A binder for this site on a PaaI family thioesterase from Alphaproteobacteria must cover a chemically mixed surface. Nonpolar side chains on the target's β-strands lie beside acidic loops and a polar N-terminal segment, so the problem is to bury the former without stranding charges or hydrogen-bonding groups. Every structure and binding outcome below comes from computation, not from experiment.

Target sequence: MNNSSQSAPPKIDVGKFLPIAIRENLGGAALSVDGDVAMLRYMPGEHLLNPVGIVFGGHIAGMIDDAAALITWFAGGKRPFATAQLSVNFLRAVKPGEALIAAAQLVGAGNRQAFVEVKLTREADGKPVATGSLVQTFTGDIRGDRTGEA

The starting minibinder, 63 residues long, is the first parent sequence: MIVYELTNDDKIFGVAIVNEETGDSILFVYDRKKGLIYYARVKGKELSEEELEEMYKKVVEKQ

## Design 1: positions 4 and 17

Consider Y4T/I17E, which is predicted to worsen binding. The binder's Tyr4 has no steady contact, whereas its Ile17 rests against target Ile101. The variant has no reliable pose, but a carboxylate plausibly suits that nonpolar neighbour poorly.

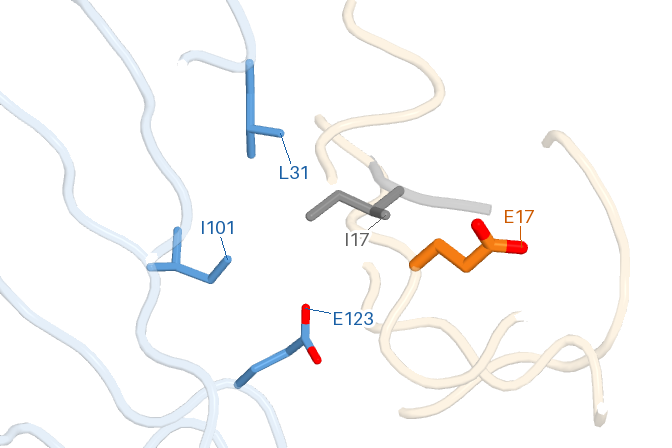
I17E, overlaid on the parent's pose near target Leu31, Ile101 and Glu123, with the old side chain gray, the new one orange and target residues blue. Here and below, any dashes link polar atoms that lie close in one sampled model; a bond that most other predictions lack is treated as absent in the text.

## Design 2: positions 5, 26 and 41

E5I/I26A/R41H gives a worse predicted binder. In the parent, Glu5 hydrogen-bonds to target Ser32, Ile26 touches target Glu123, and Arg41 bonds to the target backbone at Ala124. The mutations put all of these at risk, but the variant's placement is too uncertain to show which matters.

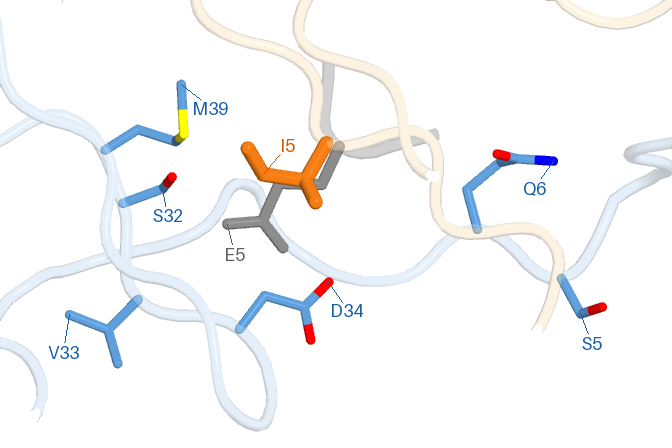
E5I beside target Ser32, Asp34 and Met39.

## Design 3: positions 17 and 36

With I17N/L36Y, binding is expected to decrease, and no dependable pose emerges. Binder position 17 again turns polar opposite target Ile101. The larger tyrosine may also fit badly where binder Leu36 meets target Thr121 and Gly126.

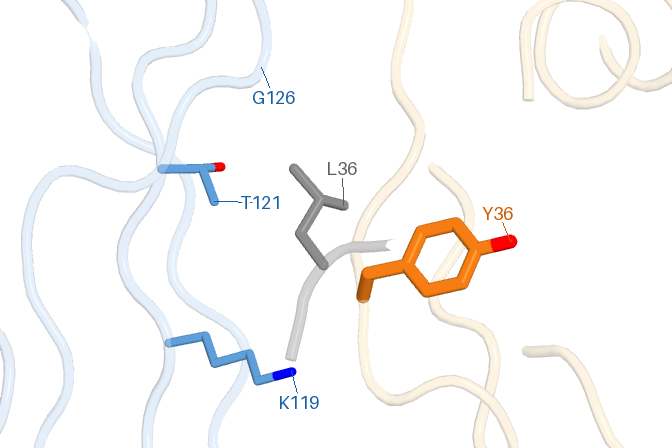
L36Y beside target Lys119, Thr121 and Gly126.

## Design 4: positions 5 and 15

Next to the parent sequence, E5H/V15L is predicted to bind far better. Binder His5 gives up the hydrogen bond to target Ser32 but still touches it, and no longer holds a negative charge near target Asp34. Binder Leu15 keeps target Met39 and also reaches Leu31. Less repulsion and fuller nonpolar packing may both contribute. This becomes the parent sequence.

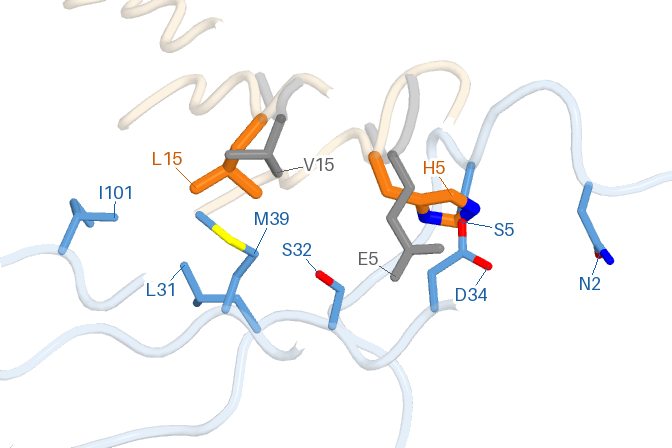
E5H/V15L among target Leu31, Ser32, Asp34 and Met39.

## Design 5: positions 13 and 32

F13A/R32D greatly weakens the modelled interaction, leaving no credible pose. Alanine removes the binder ring that covers target Val37. Binder Arg32, whose backbone bonds to target Gln105, becomes an acid near target Asp36, where repulsion is likely.

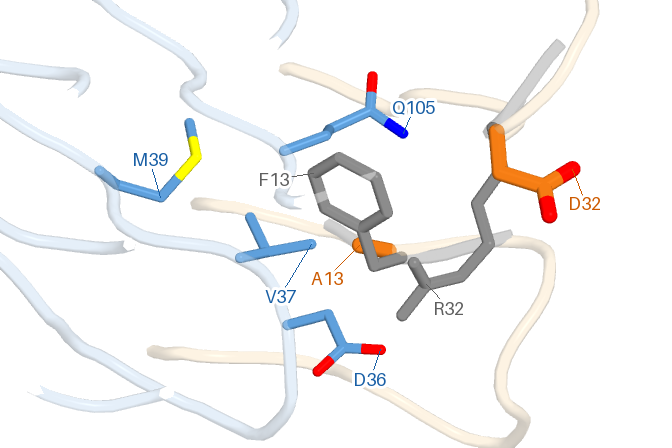
F13A/R32D, overlaid on the parent's pose near target Asp36, Val37 and Gln105.

## Design 6: positions 39 and 53

The sequence containing Y39R/E53D is predicted to bind much more loosely and cannot be placed reliably. Binder Tyr39 lies along the target's Glu123–Gly126 loop, hydrogen-bonding to its backbone. Arginine complements the loop's charge but may be a poor substitute for a flat ring. Shortening binder Glu53 also endangers its bond to target Ser4.

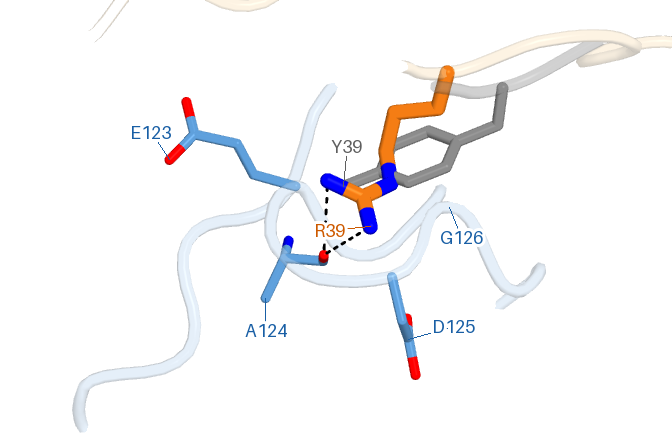
Y39R at the target's Glu123–Gly126 loop.

## Design 7: positions 13 and 32

Consider F13Q/R32N, which worsens predicted binding. Binder Gln13 only grazes target Asp34 and Val37, and binder Asn32 loses the backbone bond to target Gln105. Neutral amides apparently cannot replace the original pair.

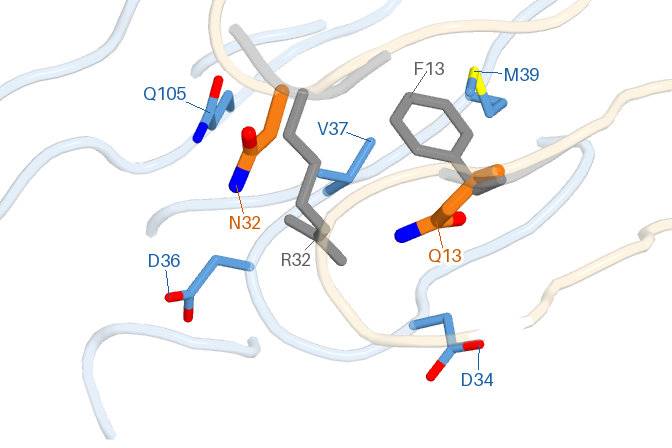
F13Q/R32N near target Asp36, Val37 and Gln105.

## Design 8: positions 30 and 49

Y30F/E49A brings essentially no change in predicted binding. Binder Phe30 covers target Met39 and Ala103 as tyrosine does, suggesting that the hydroxyl is dispensable. Binder position 49 trades a hydrogen bond to target Ser4 for contact with Pro9. The pose also shifts, adding contacts that could mask a loss. The parent sequence is retained.

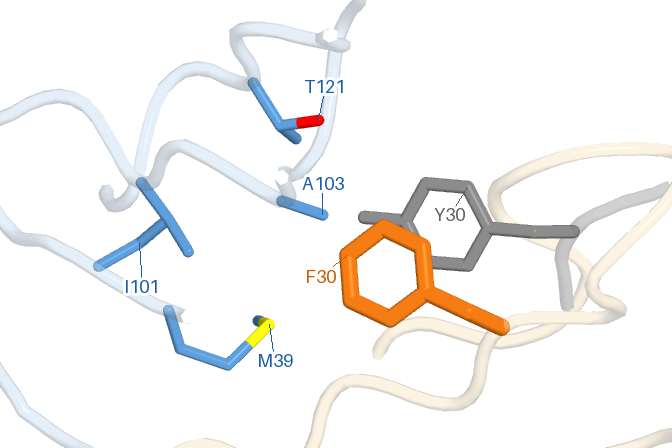
Y30F against target Met39 and Ala103.

## Design 9: positions 41, 49 and 53

With R41H/E49M/E53L, binding is expected to fall. Binder His41 preserves arginine's contacts with target Ala124. The binder's helix, however, loses the hydrogen bonds from Glu49 and Glu53 to target Ser4, leaving Met49 against target Gln6 and Leu53 scarcely engaged. Those lost bonds, or the reduced charge at 41, may be responsible.

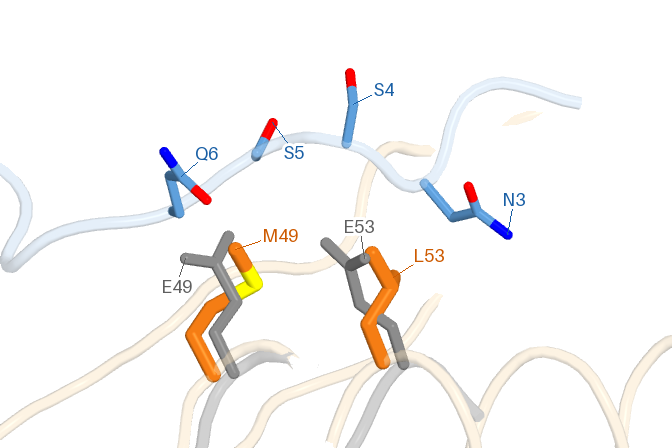
E49M/E53L beside the target's Asn3–Gln6 segment.

## Design 10: positions 32 and 41

Relative to the parent sequence, R32H/R41A is predicted to bind far worse. Binder His32 still hydrogen-bonds to target Gln105, but binder Ala41 no longer reaches target Ala124. Both mutations also remove positive charge near acidic loops, which may add to the cost.

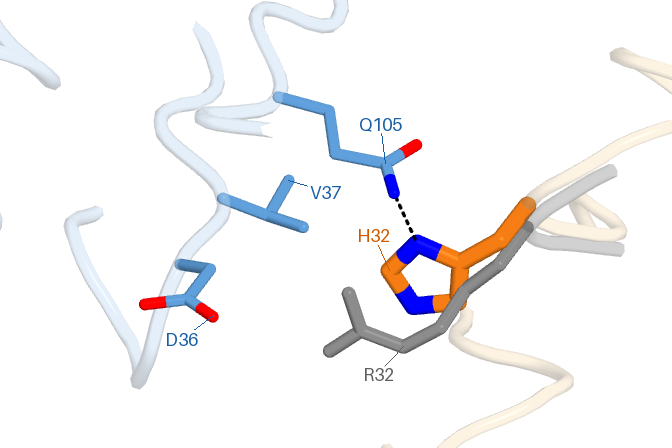
R32H near target Asp36, Val37 and Gln105.

## Design 11: positions 6 and 39

L6W/Y39F strengthens the modelled interaction. Binder Phe39 loses tyrosine's hydrogen bonds yet still lies along target Glu123–Gly126, so the ring seems to matter more than the hydroxyl. Binder Trp6, like leucine, has no steady partner. Elsewhere, binder Thr7 gains contact with target Asp34, and binder Glu49 bonds to target Asn3. The gain cannot be assigned to either mutation, and both pass into the parent sequence.

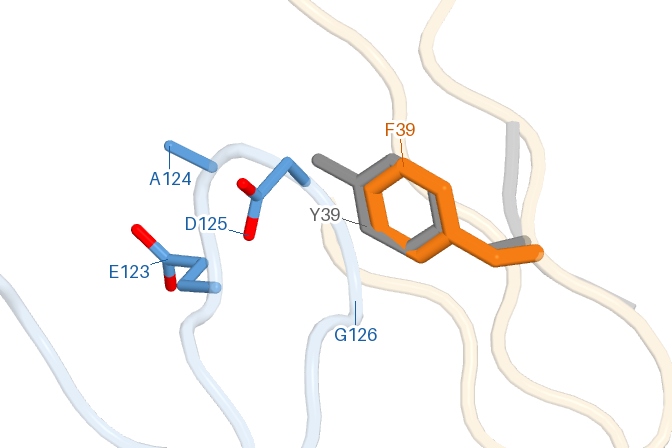
Y39F along the target's Glu123–Gly126 loop.

## Design 12: positions 30 and 49

The sequence containing Y30V/E49D is predicted to bind much more loosely, with no trustworthy pose. Valine probably cannot span target Met39 and Ala103 as either ring does. Binder Asp49 may be too short to bond to target Asn3, although the earlier tolerance of alanine there points more towards position 30.

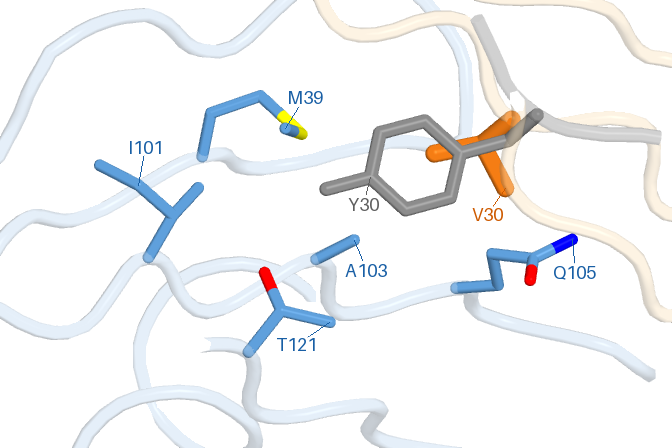
Y30V, overlaid on the parent's pose near target Met39 and Ala103.

## Design 13: positions 26, 28 and 41

Consider I26V/F28L/R41K, which improves predicted binding. Binder Val26 largely withdraws from target Glu123, and binder Leu28 keeps target Ile101 while exchanging Glu123 for Thr121. Binder Lys41 retains the charge and the contact with target Ala124, though not the hydrogen bond. Binder Ile17 takes over target Leu31 from Leu15. Less nonpolar bulk against an acidic residue may help, and all three mutations are carried forward.

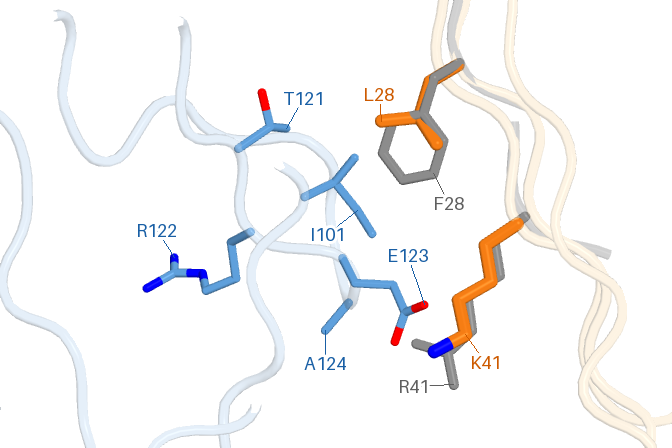
F28L/R41K near target Ile101, Thr121, Glu123 and Ala124.

## Design 14: positions 6 and 13

W6F/F13Y gives a far worse predicted binder. In the parent, Phe13 now covers target Val37, Met39, Ala103 and Gln105; Tyr13 keeps only Val37, perhaps because its hydroxyl is hard to accommodate. Binder Phe6 loses tryptophan's faint contact with target Asn2 and Asn3, and the neighbouring His5 and Thr7 release target Ser32 and Asp34, respectively.

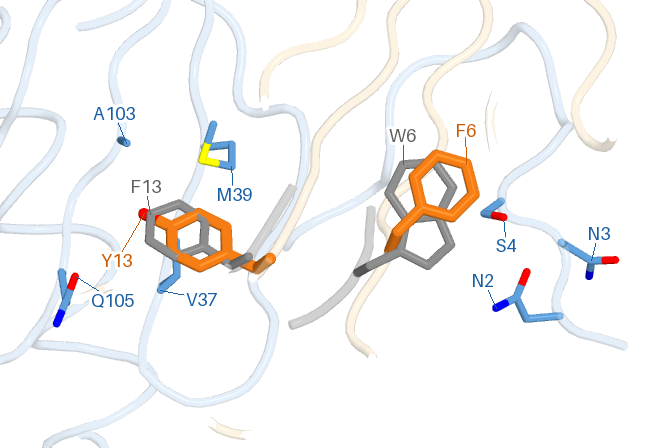
W6F/F13Y with target Asn2, Asn3, Val37, Met39 and Ala103.

## Design 15: positions 32 and 35

With R32G/G35F, binding is expected to drop sharply, and the pose is unresolved. Glycine cannot maintain the salt bridge that binder Arg32 now makes with target Asp36. Phenylalanine adds bulk where binder Gly35 just brushes target Lys119, and could distort the binder's own backbone.

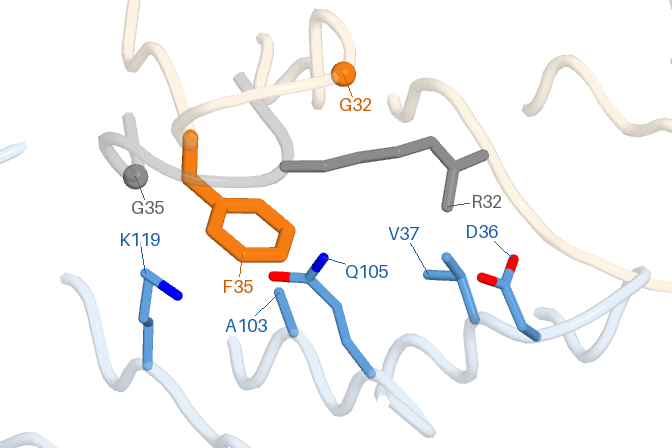
R32G/G35F, overlaid on the parent's pose near target Asp36, Gln105 and Lys119.

## Design 16: positions 5, 9 and 39

Against the parent sequence, H5K/D9F/F39H is predicted to bind worse. Binder Lys5 gains a salt bridge to target Asp34, but binder Thr7 loses its bond to that residue. Binder His39 hydrogen-bonds to the target loop's backbone while packing only against Asp125 and Gly126. Position 9 has no steady contact either way. The new polar bonds apparently do not repay the lost contacts.

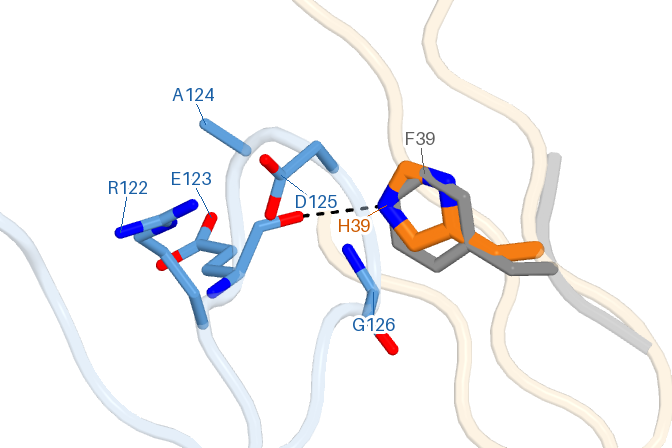
F39H at the target's Arg122–Gly126 segment.

## Design 17: positions 13, 32 and 57

F13S/R32Q/K57L markedly weakens the modelled interaction. Binder Ser13 hardly reaches target Val37 and Met39, while binder Gln32 touches target Gln105 but loses the salt bridge to Asp36. Leu57 gives up only a faint contact with target Met1. Binder Lys11 bridges to Asp36 instead, so the uncovered nonpolar patch may be the larger loss.

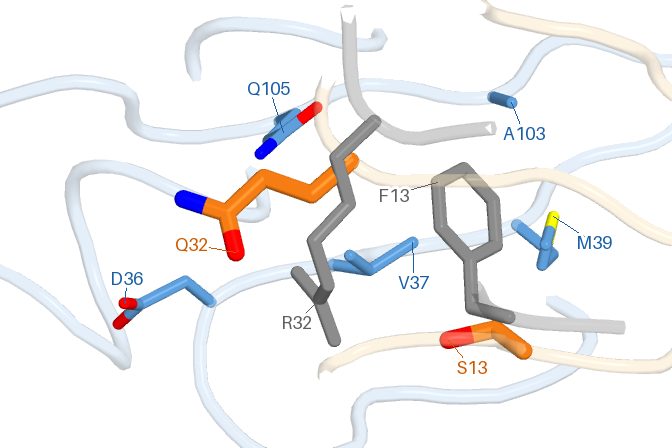
F13S/R32Q near target Asp36, Val37, Met39 and Gln105.

## Design 18: positions 3 and 28

The sequence containing V3F/L28H is predicted to bind far more loosely. Binder Phe3 keeps target Leu31 and adds Pro9, but loses valine's backbone hydrogen bond with Gln6. Binder His28 exchanges target Thr121 for Glu123, bonding to its backbone, and binder Phe39 loses contact there. Disrupted backbone pairing and a polar ring against target Ile101 are both plausible causes.

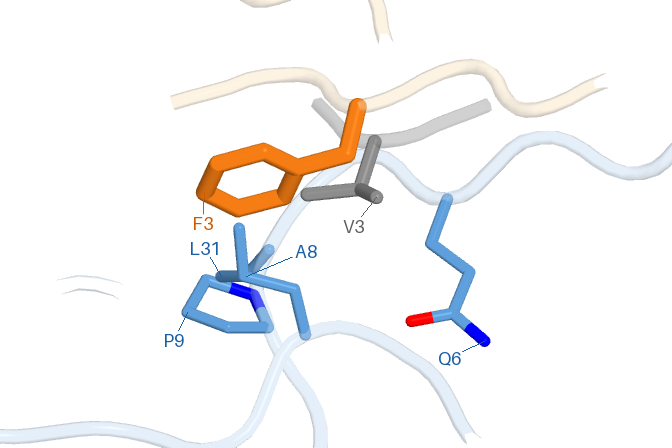
V3F near target Gln6, Pro9 and Leu31.

## Design 19: positions 39 and 56

Consider F39R/Y56L, which greatly worsens predicted binding. Arginine again replaces the binder ring on target Glu123–Gly126, and again no reliable pose results. The simultaneous change to binder Tyr56, which rests on target Met1, may contribute.

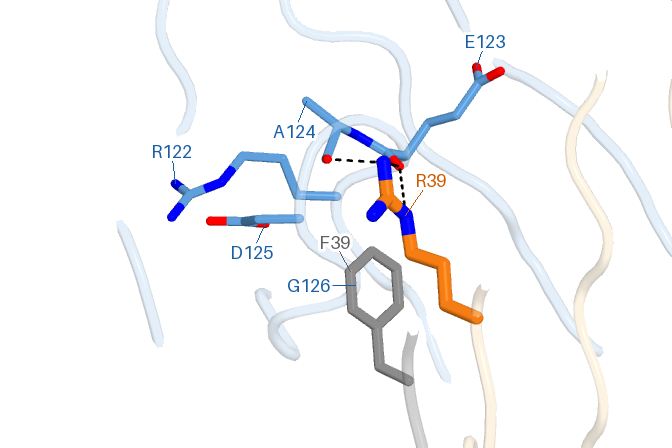
F39R at the target's Arg122–Gly126 segment.

## What the predictions favor

The best sequence is design 13, which combines E5H/L6W/V15L/I26V/F28L/Y39F/R41K. It is predicted to bind far better than the start, with a confidently modelled interface.

Final sequence: MIVYHWTNDDKIFGLAIVNEETGDSVLLVYDRKKGLIYFAKVKGKELSEEELEEMYKKVVEKQ

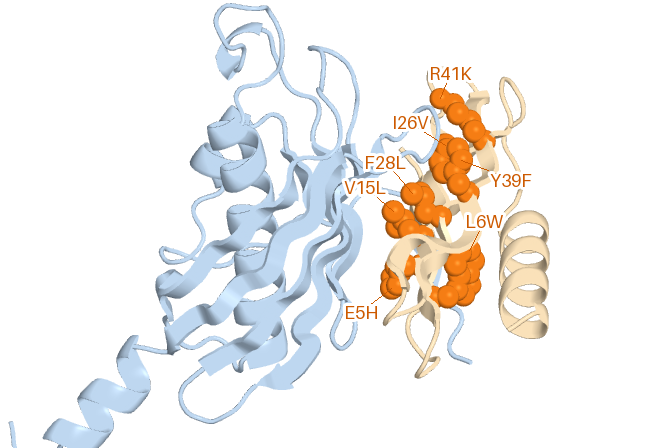
The final complex, with the target pale blue, the binder pale orange and side chains that differ from the start as orange spheres.

Because mutations always come in groups, preferences at single positions are inferences. The predictions favor a nonpolar binder face over target Leu31, Val37, Met39, Ile101 and Ala103: phenylalanine at 13, leucine at 15 and 28, isoleucine at 17, and tyrosine or phenylalanine at 30. Binder Val3 adds packing on target Leu31 and a backbone bond with Gln6.

Around that core, they favor binder Arg32 opposite target Asp36 and Gln105, binder His5 and Thr7 near target Ser32 and Asp34, and binder Phe39 with a long basic residue at 41 along target Glu123–Gly126.

They disfavor small or more polar replacements in the core, even tyrosine at 13, as well as removing Arg32 or placing arginine or histidine at 39. Extra hydrogen bonds and salt bridges are not expected to help when they come at the expense of close packing.